# Redesigning a minibinder for calcineurin subunit B

Our target is calcineurin subunit B: MGAAESSMFNSLEKNSNFSGPELMRLKKRFMKLDKDGSGSIDKDEFLQIPQIANNPLAHRMIAIFDEDGSGTVDFQEFVGGLSAFSSKGGRDEKLRFAFKVYDMDRDGYISNGELYLVLKQMVGNNLKDQQLQQIVDKTIMEADKDGDGKLSFEEFTQMVASTDIVKQMTLEDLF

We start from this 66-residue minibinder: SAEELLEKAKKKVEERYNKEKKKSKNDDELIFYYLFYKLDLIVIYFIFFILEINGKLHIFYLVFSQ

Every structure and every shift in binding here is a computed prediction, not a measurement.

## Round 1: Asn24

We begin with asparagine in place of the binder's Ser24. Predicted affinity is essentially unchanged, so the starting design remains our baseline, the best design so far. This loop serine has no consistent contact with the target, and asparagine only grazes the target's Gln51, apparently too little to matter.

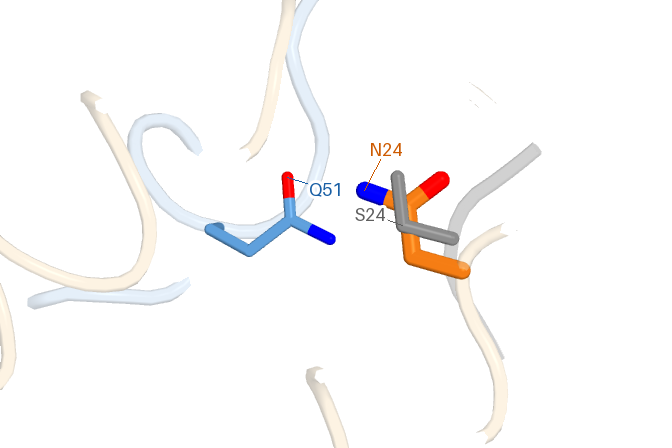
Asparagine in place of Ser24 near target Gln51, with the old side chain gray, the new one orange and the target blue. Each close-up shows one of several predicted models, with close polar atoms joined by dashes; a bond that most other predictions lack is treated as absent in the text.

## Round 2: Asn45, Trp46 and Trp47

Now take the second helix, with asparagine in place of Tyr45 and tryptophan in place of both Phe46 and Ile47. This is predicted to impair binding, and the baseline stays.

The tryptophans keep their predecessors' partners and add the target's Val160 and Leu132. Asparagine still hydrogen-bonds to target Asp164, but gives up tyrosine's packing against Thr163, Asp164, Ile165 and Gln168. That loss, or the extra bulk, may be responsible.

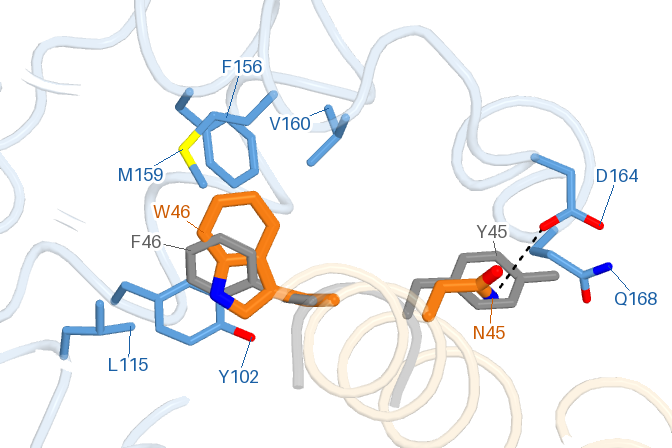
Tryptophan in place of Phe46 and asparagine in place of Tyr45, near target Tyr102, Phe156 and Asp164.

## Round 3: Met39, Tyr49 and Ala50

Methionine in place of Leu39, tyrosine in place of Phe49 and alanine in place of Ile50 leave predicted affinity about level, so we keep none.

Methionine extends from the target's Met61 to Leu57 and Arg60. Farther along the helix, tyrosine loosens the contact with target Met159, and alanine trades target Leu115 for Thr139. These effects may cancel.

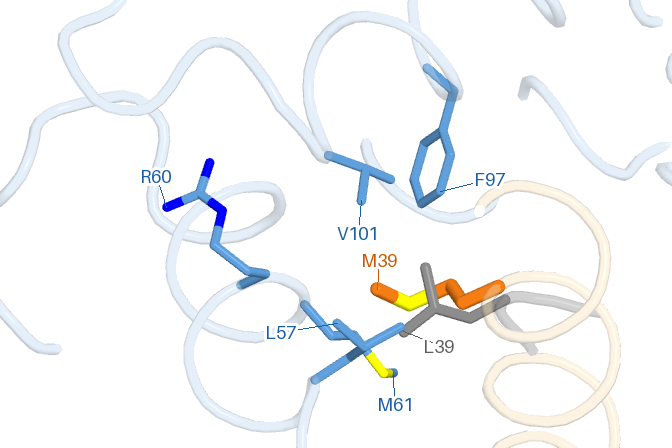
Methionine in place of Leu39, near target Leu57, Arg60 and Met61.

## Round 4: Tyr28, Thr53 and Glu54

Next come tyrosine in place of Asp28, threonine in place of Ile53 and glutamate in place of Asn54. The predicted loss is large, and the baseline stands.

In the baseline, the loop's Asp28 forms a salt bridge with target Lys32, while Ile53 touches target Thr139 and Asn54 hydrogen-bonds to it. Disturbing both ends of the helix could be costly, but the variant cannot be placed reliably, so its contacts are unknown.

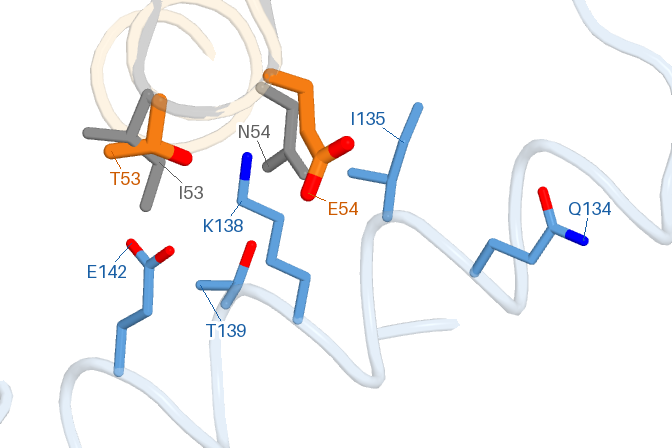
Glutamate in place of Asn54 and threonine in place of Ile53, overlaid on the baseline pose near target Ile135 and Thr139.

## Round 5: Ile39

With isoleucine in place of Leu39, we get no appreciable predicted difference, and leucine stays. Both rest against the target's Met61, and isoleucine also reaches Phe97 and Val101. This greasy patch seems to accept several similarly sized hydrophobic side chains.

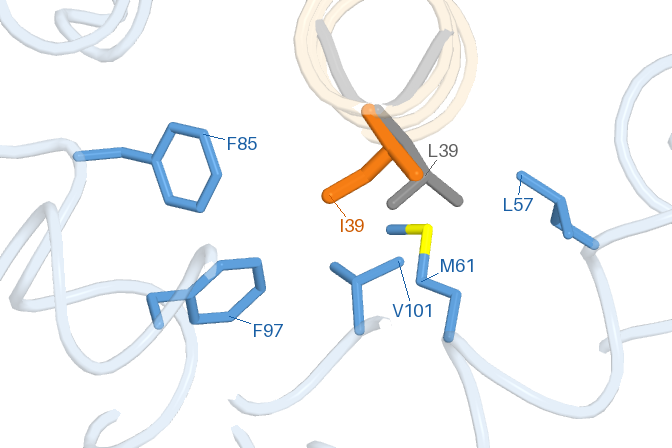
Isoleucine in place of Leu39, near target Met61, Phe97 and Val101.

## Round 6: Lys35, Ser40 and Leu59

Lysine in place of Leu35, serine in place of Asp40 and leucine in place of Ile59 are expected to reduce affinity sharply. We discard them.

No dependable pose emerges, so we reason from the baseline. Leu35 nestles among the target's Leu82, Phe85 and Leu171, where burying a charge is probably expensive. Asp40's hydrogen bond to target Asn55 is also at risk, as is the third helix's packing through Ile59 against target Asn126 and Leu127.

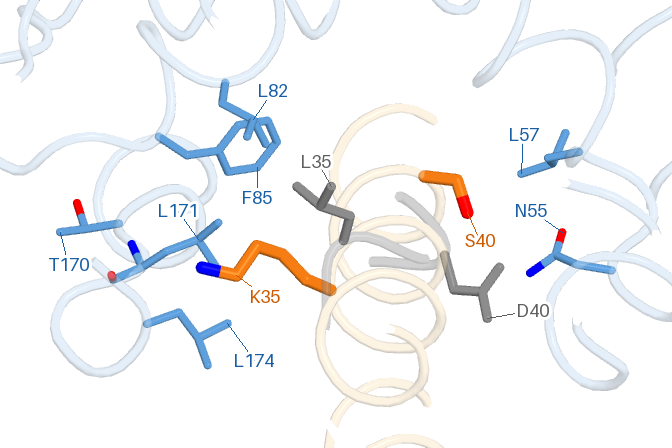
Lysine in place of Leu35 and serine in place of Asp40, overlaid on the baseline pose near target Asn55, Phe85 and Leu171.

## Round 7: Glu10, Met46 and Leu64

Here each helix gets a change: glutamate in place of Lys10, methionine in place of Phe46 and leucine in place of Phe64. Predicted affinity is lower, and the baseline holds.

A salt bridge with the target's Asp164 becomes a meeting of negative charges. Methionine loses target Leu115, and leucine lets go of target Met122. Any of these could contribute.

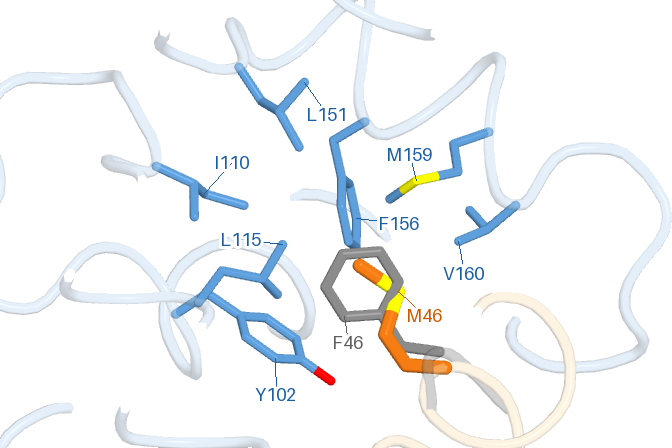
Methionine in place of Phe46, near target Tyr102, Leu115 and Phe156.

## Round 8: Lys53 and Gln54

Lysine in place of Ile53 and glutamine in place of Asn54 are predicted to improve binding, and both enter the baseline.

Glutamine, one carbon longer, keeps asparagine's contact with target Ile135 and hydrogen bond to Thr139. It adds a hydrogen bond to Ile135's backbone and packing against target Lys138. The new lysine leaves Thr139 and merely brushes target Glu142. Glutamine's reach is a plausible explanation, though neither change is tested alone.

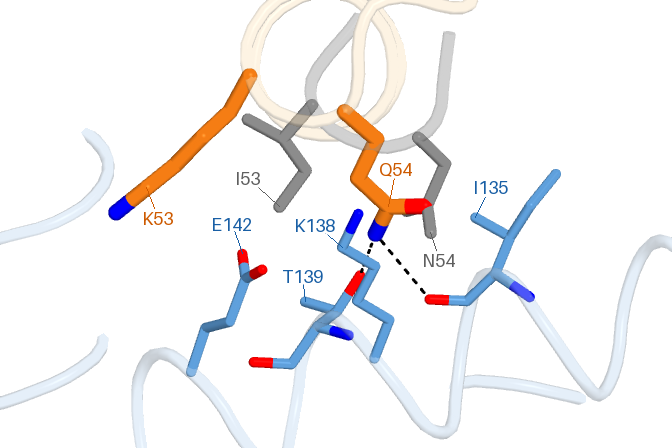
Glutamine in place of Asn54 and lysine in place of Ile53, near target Ile135, Lys138, Thr139 and Glu142.

## Round 9: Ile32

Isoleucine in place of Phe32 leaves predicted binding much the same, so the baseline keeps phenylalanine. The ring meets the target's Leu33, Phe46, Ile49, Ile52 and Phe78, while isoleucine retains only Leu33 and Ile52. Neighboring binder residues pick up contacts, which may compensate.

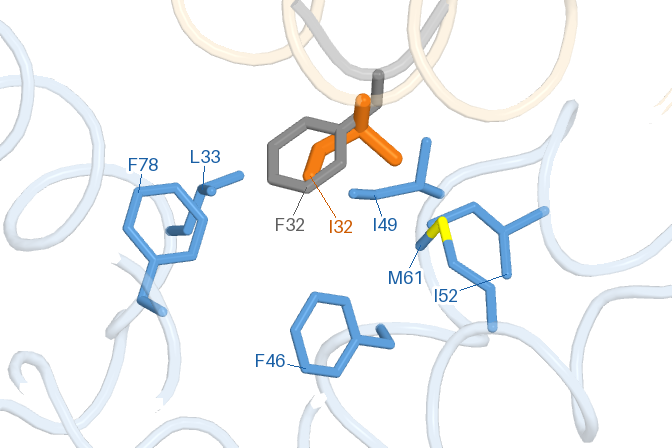
Isoleucine in place of Phe32, near target Leu33, Ile52 and Phe78.

## Round 10: Asn33 and Glu54

Now consider asparagine in place of Tyr33 and glutamate in place of Gln54. Predicted affinity is far lower, and we keep neither.

Glutamate gains a salt bridge with target Lys138, but loses the hydrogen bonds to Ile135 and Thr139 and sits near the negative Glu142. Asparagine still touches target Gln51, without tyrosine's hydrogen bond. The salt bridge apparently cannot cover these costs.

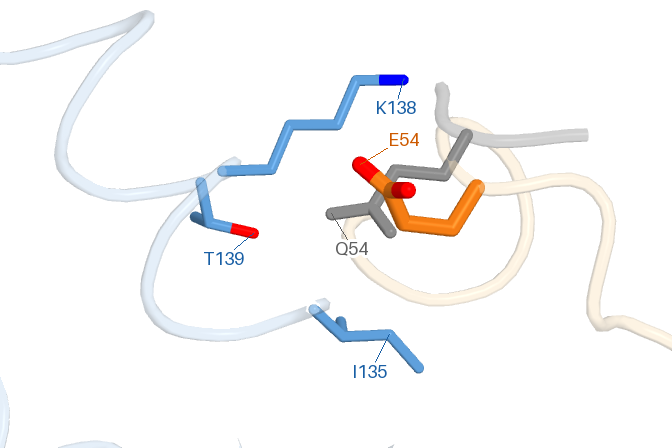
Glutamate in place of Gln54, near target Ile135, Lys138 and Thr139.

## Round 11: Tyr29, Leu36 and Glu40

Tyrosine in place of Glu29, leucine in place of Phe36 and glutamate in place of Asp40 bring a predicted gain. All three join the baseline.

From the loop, tyrosine spreads beyond the target's Ile49 onto Leu33 and Ile52. Leucine swaps target Ala58 for Leu57. Glutamate preserves the hydrogen bond to target Asn55 while reaching Leu57 and Met122. Broader hydrophobic coverage may outweigh the loss of Asp28's salt bridge to target Lys32.

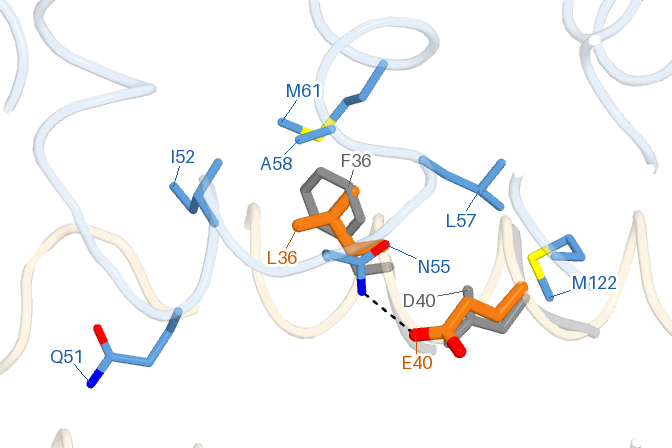
Leucine in place of Phe36 and glutamate in place of Asp40, near target Asn55, Leu57 and Met122.

## Round 12: Ile45

Isoleucine in place of Tyr45 is expected to enhance affinity, and we carry it forward.

It forfeits a hydrogen bond to target Gln168, but still lies against Asp164, Ile165 and Gln168, and adds Thr163. The binder's Lys10 also regains its salt bridge with Asp164. Here we can credit a single change, perhaps because the compact side chain fits more snugly.

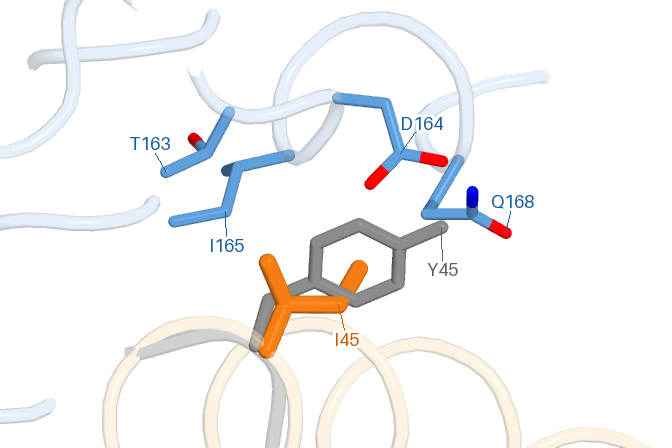
Isoleucine in place of Tyr45, near target Thr163, Asp164, Ile165 and Gln168.

## Round 13: Ser36, Tyr40 and Leu46

Next we have serine in place of Leu36, tyrosine in place of Glu40 and leucine in place of Phe46. They are predicted to impair binding severely, so the baseline stays.

Serine abandons the target's Ile52, Leu57 and Met61, and tyrosine lacks glutamate's hydrogen bond to target Asn55. Leucine keeps target Tyr102 but loses Phe156, Met159 and Val160. Two hydrophobic patches are probably left underfilled.

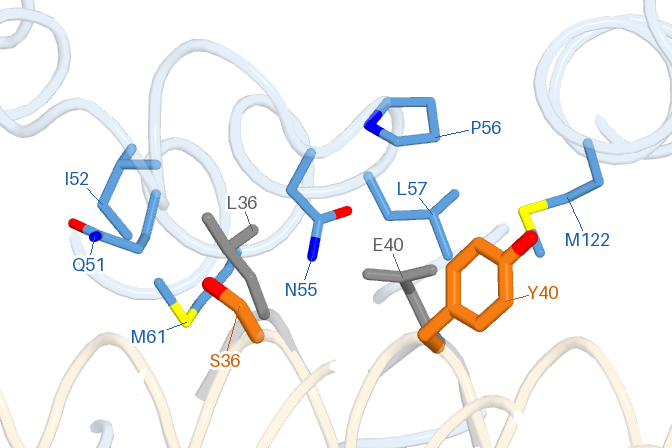
Serine in place of Leu36 and tyrosine in place of Glu40, near target Ile52, Asn55 and Met122.

## Round 14: Val29, Leu31 and Ile46

With valine in place of Tyr29, leucine in place of Ile31 and isoleucine in place of Phe46, we see a predicted loss and retain the baseline.

Valine keeps only target Ile49. Leucine shifts from target Leu82 to Arg29 and Phe78, while isoleucine exchanges target Met159 for Ile165. Removing two aromatic rings may cost more than the new contacts repay.

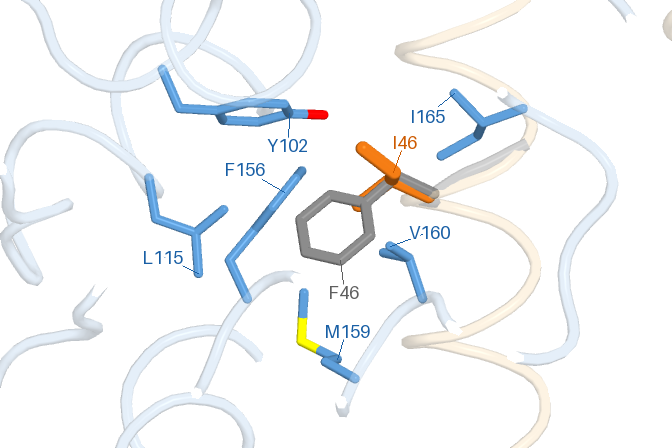
Isoleucine in place of Phe46, near target Tyr102, Met159 and Ile165.

## Round 15: Ala39, Lys40 and Asn64

Alanine in place of Leu39, lysine in place of Glu40 and asparagine in place of Phe64 are expected to reduce affinity. None is kept.

Alanine loses target Phe97 and scarcely reaches Met61, lysine drops the hydrogen bond to target Asn55, and asparagine comes away from target Met122. The damage may well be shared.

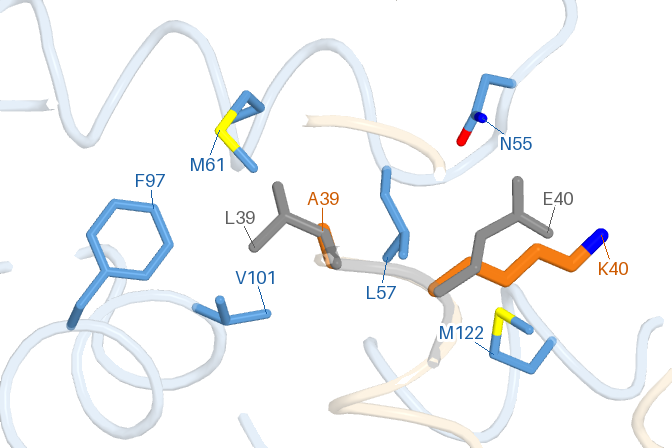
Lysine in place of Glu40 and alanine in place of Leu39, near target Asn55, Met61 and Phe97.

## Round 16: Gln20, Ile32 and Ser42

Now take glutamine in place of Glu20, isoleucine in place of Phe32 and serine in place of Ile42. Predicted affinity is higher, making this the baseline.

Glutamine, on the first helix, stays against target Gln51. Isoleucine loses target Phe65 and Phe78 but gains Ile52, and serine only skims target Ile165 and Met169, where its predecessor packed. These contacts don't explain the gain. The helix may settle differently, since the binder's Leu35 and Lys38 now reach target Leu171, and its Leu39 reaches Met169.

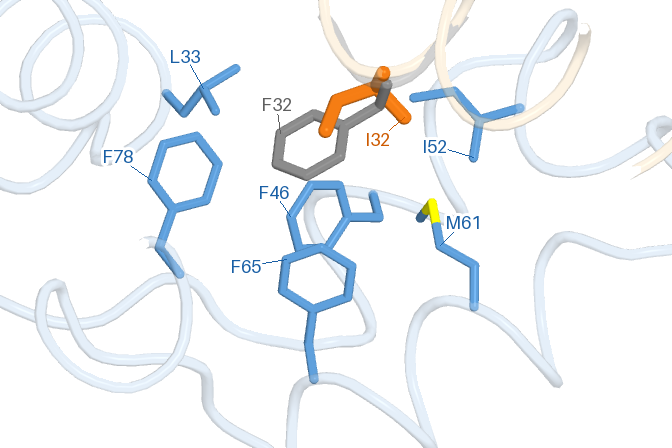
Isoleucine in place of Phe32, near target Leu33, Phe46, Ile52 and Met61.

## Round 17: Thr44, Leu45 and Gly63

Threonine in place of Ile44, leucine in place of Ile45 and glycine in place of Val63 give a large predicted loss. The baseline holds.

Threonine hardly reaches target Met122, and leucine loses target Thr163. Glycine replaces packing against target Val123 and Asn126 with a backbone hydrogen bond to Asn126. Thinner packing is a likely cause, and glycine may also loosen the third helix.

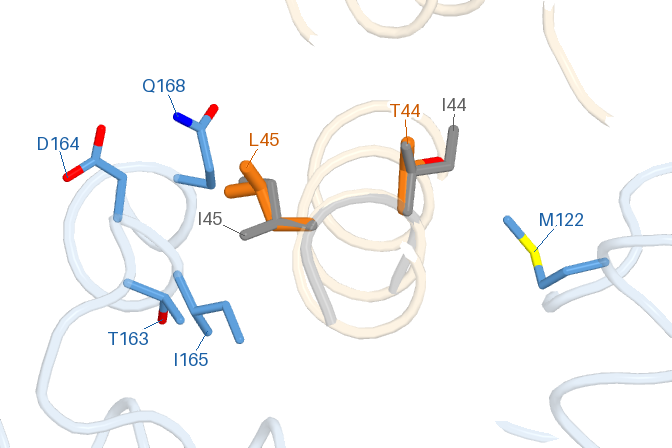
Leucine in place of Ile45 and threonine in place of Ile44, near target Met122, Thr163 and Ile165.

## The resulting design and its lessons

The best design comes from round 16 and also carries the changes from rounds 8, 11 and 12. Its modelled interface is confident, and its predicted affinity is far higher than at the start.

Here is its sequence: SAEELLEKAKKKVEERYNKQKKKSKNDDYLIIYYLLYKLELSVIIFIFFILEKQGKLHIFYLVFSQ

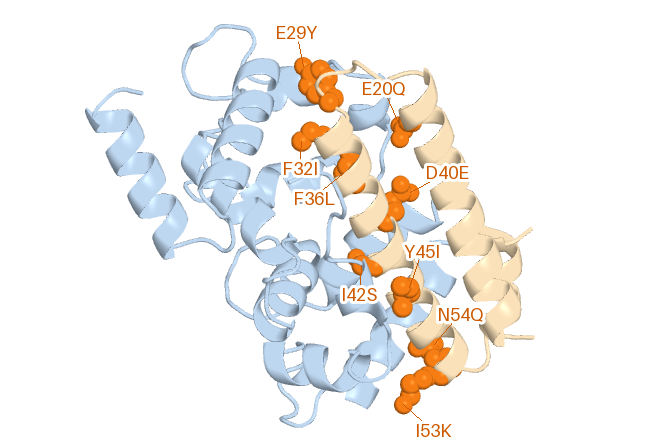
The final complex, with the target pale blue, the binder pale orange and side chains that differ from the start as orange spheres.

So what does this target want? The predictions favor a long helix with a largely hydrophobic face. On the binder, that means leucines at 35 and 36, a medium-sized hydrophobic residue at 39, and phenylalanine at 46, against the target's Tyr102 and Phe156. Isoleucine at 45 is the only predicted gain traced to a single change. Position 32 accepts isoleucine or phenylalanine, and 42 can be small.

Around that core, the favored design has tyrosine at 29 and hydrophobic side chains at 44, 63 and 64, covering the target's Met122 and Val123. Its polar residues have matching partners: Glu40 with target Asn55, Gln54 with target Thr139 and the Ile135 backbone, and Lys10 with target Asp164.

The warnings come from grouped changes, so hold them loosely. The predictions disfavor lysine at binder position 35, glutamate at 10 or 54, replacing the phenylalanine at 46, losing the hydrogen bond at 40, and small or polar residues at 36, 39, 44, 63 and 64.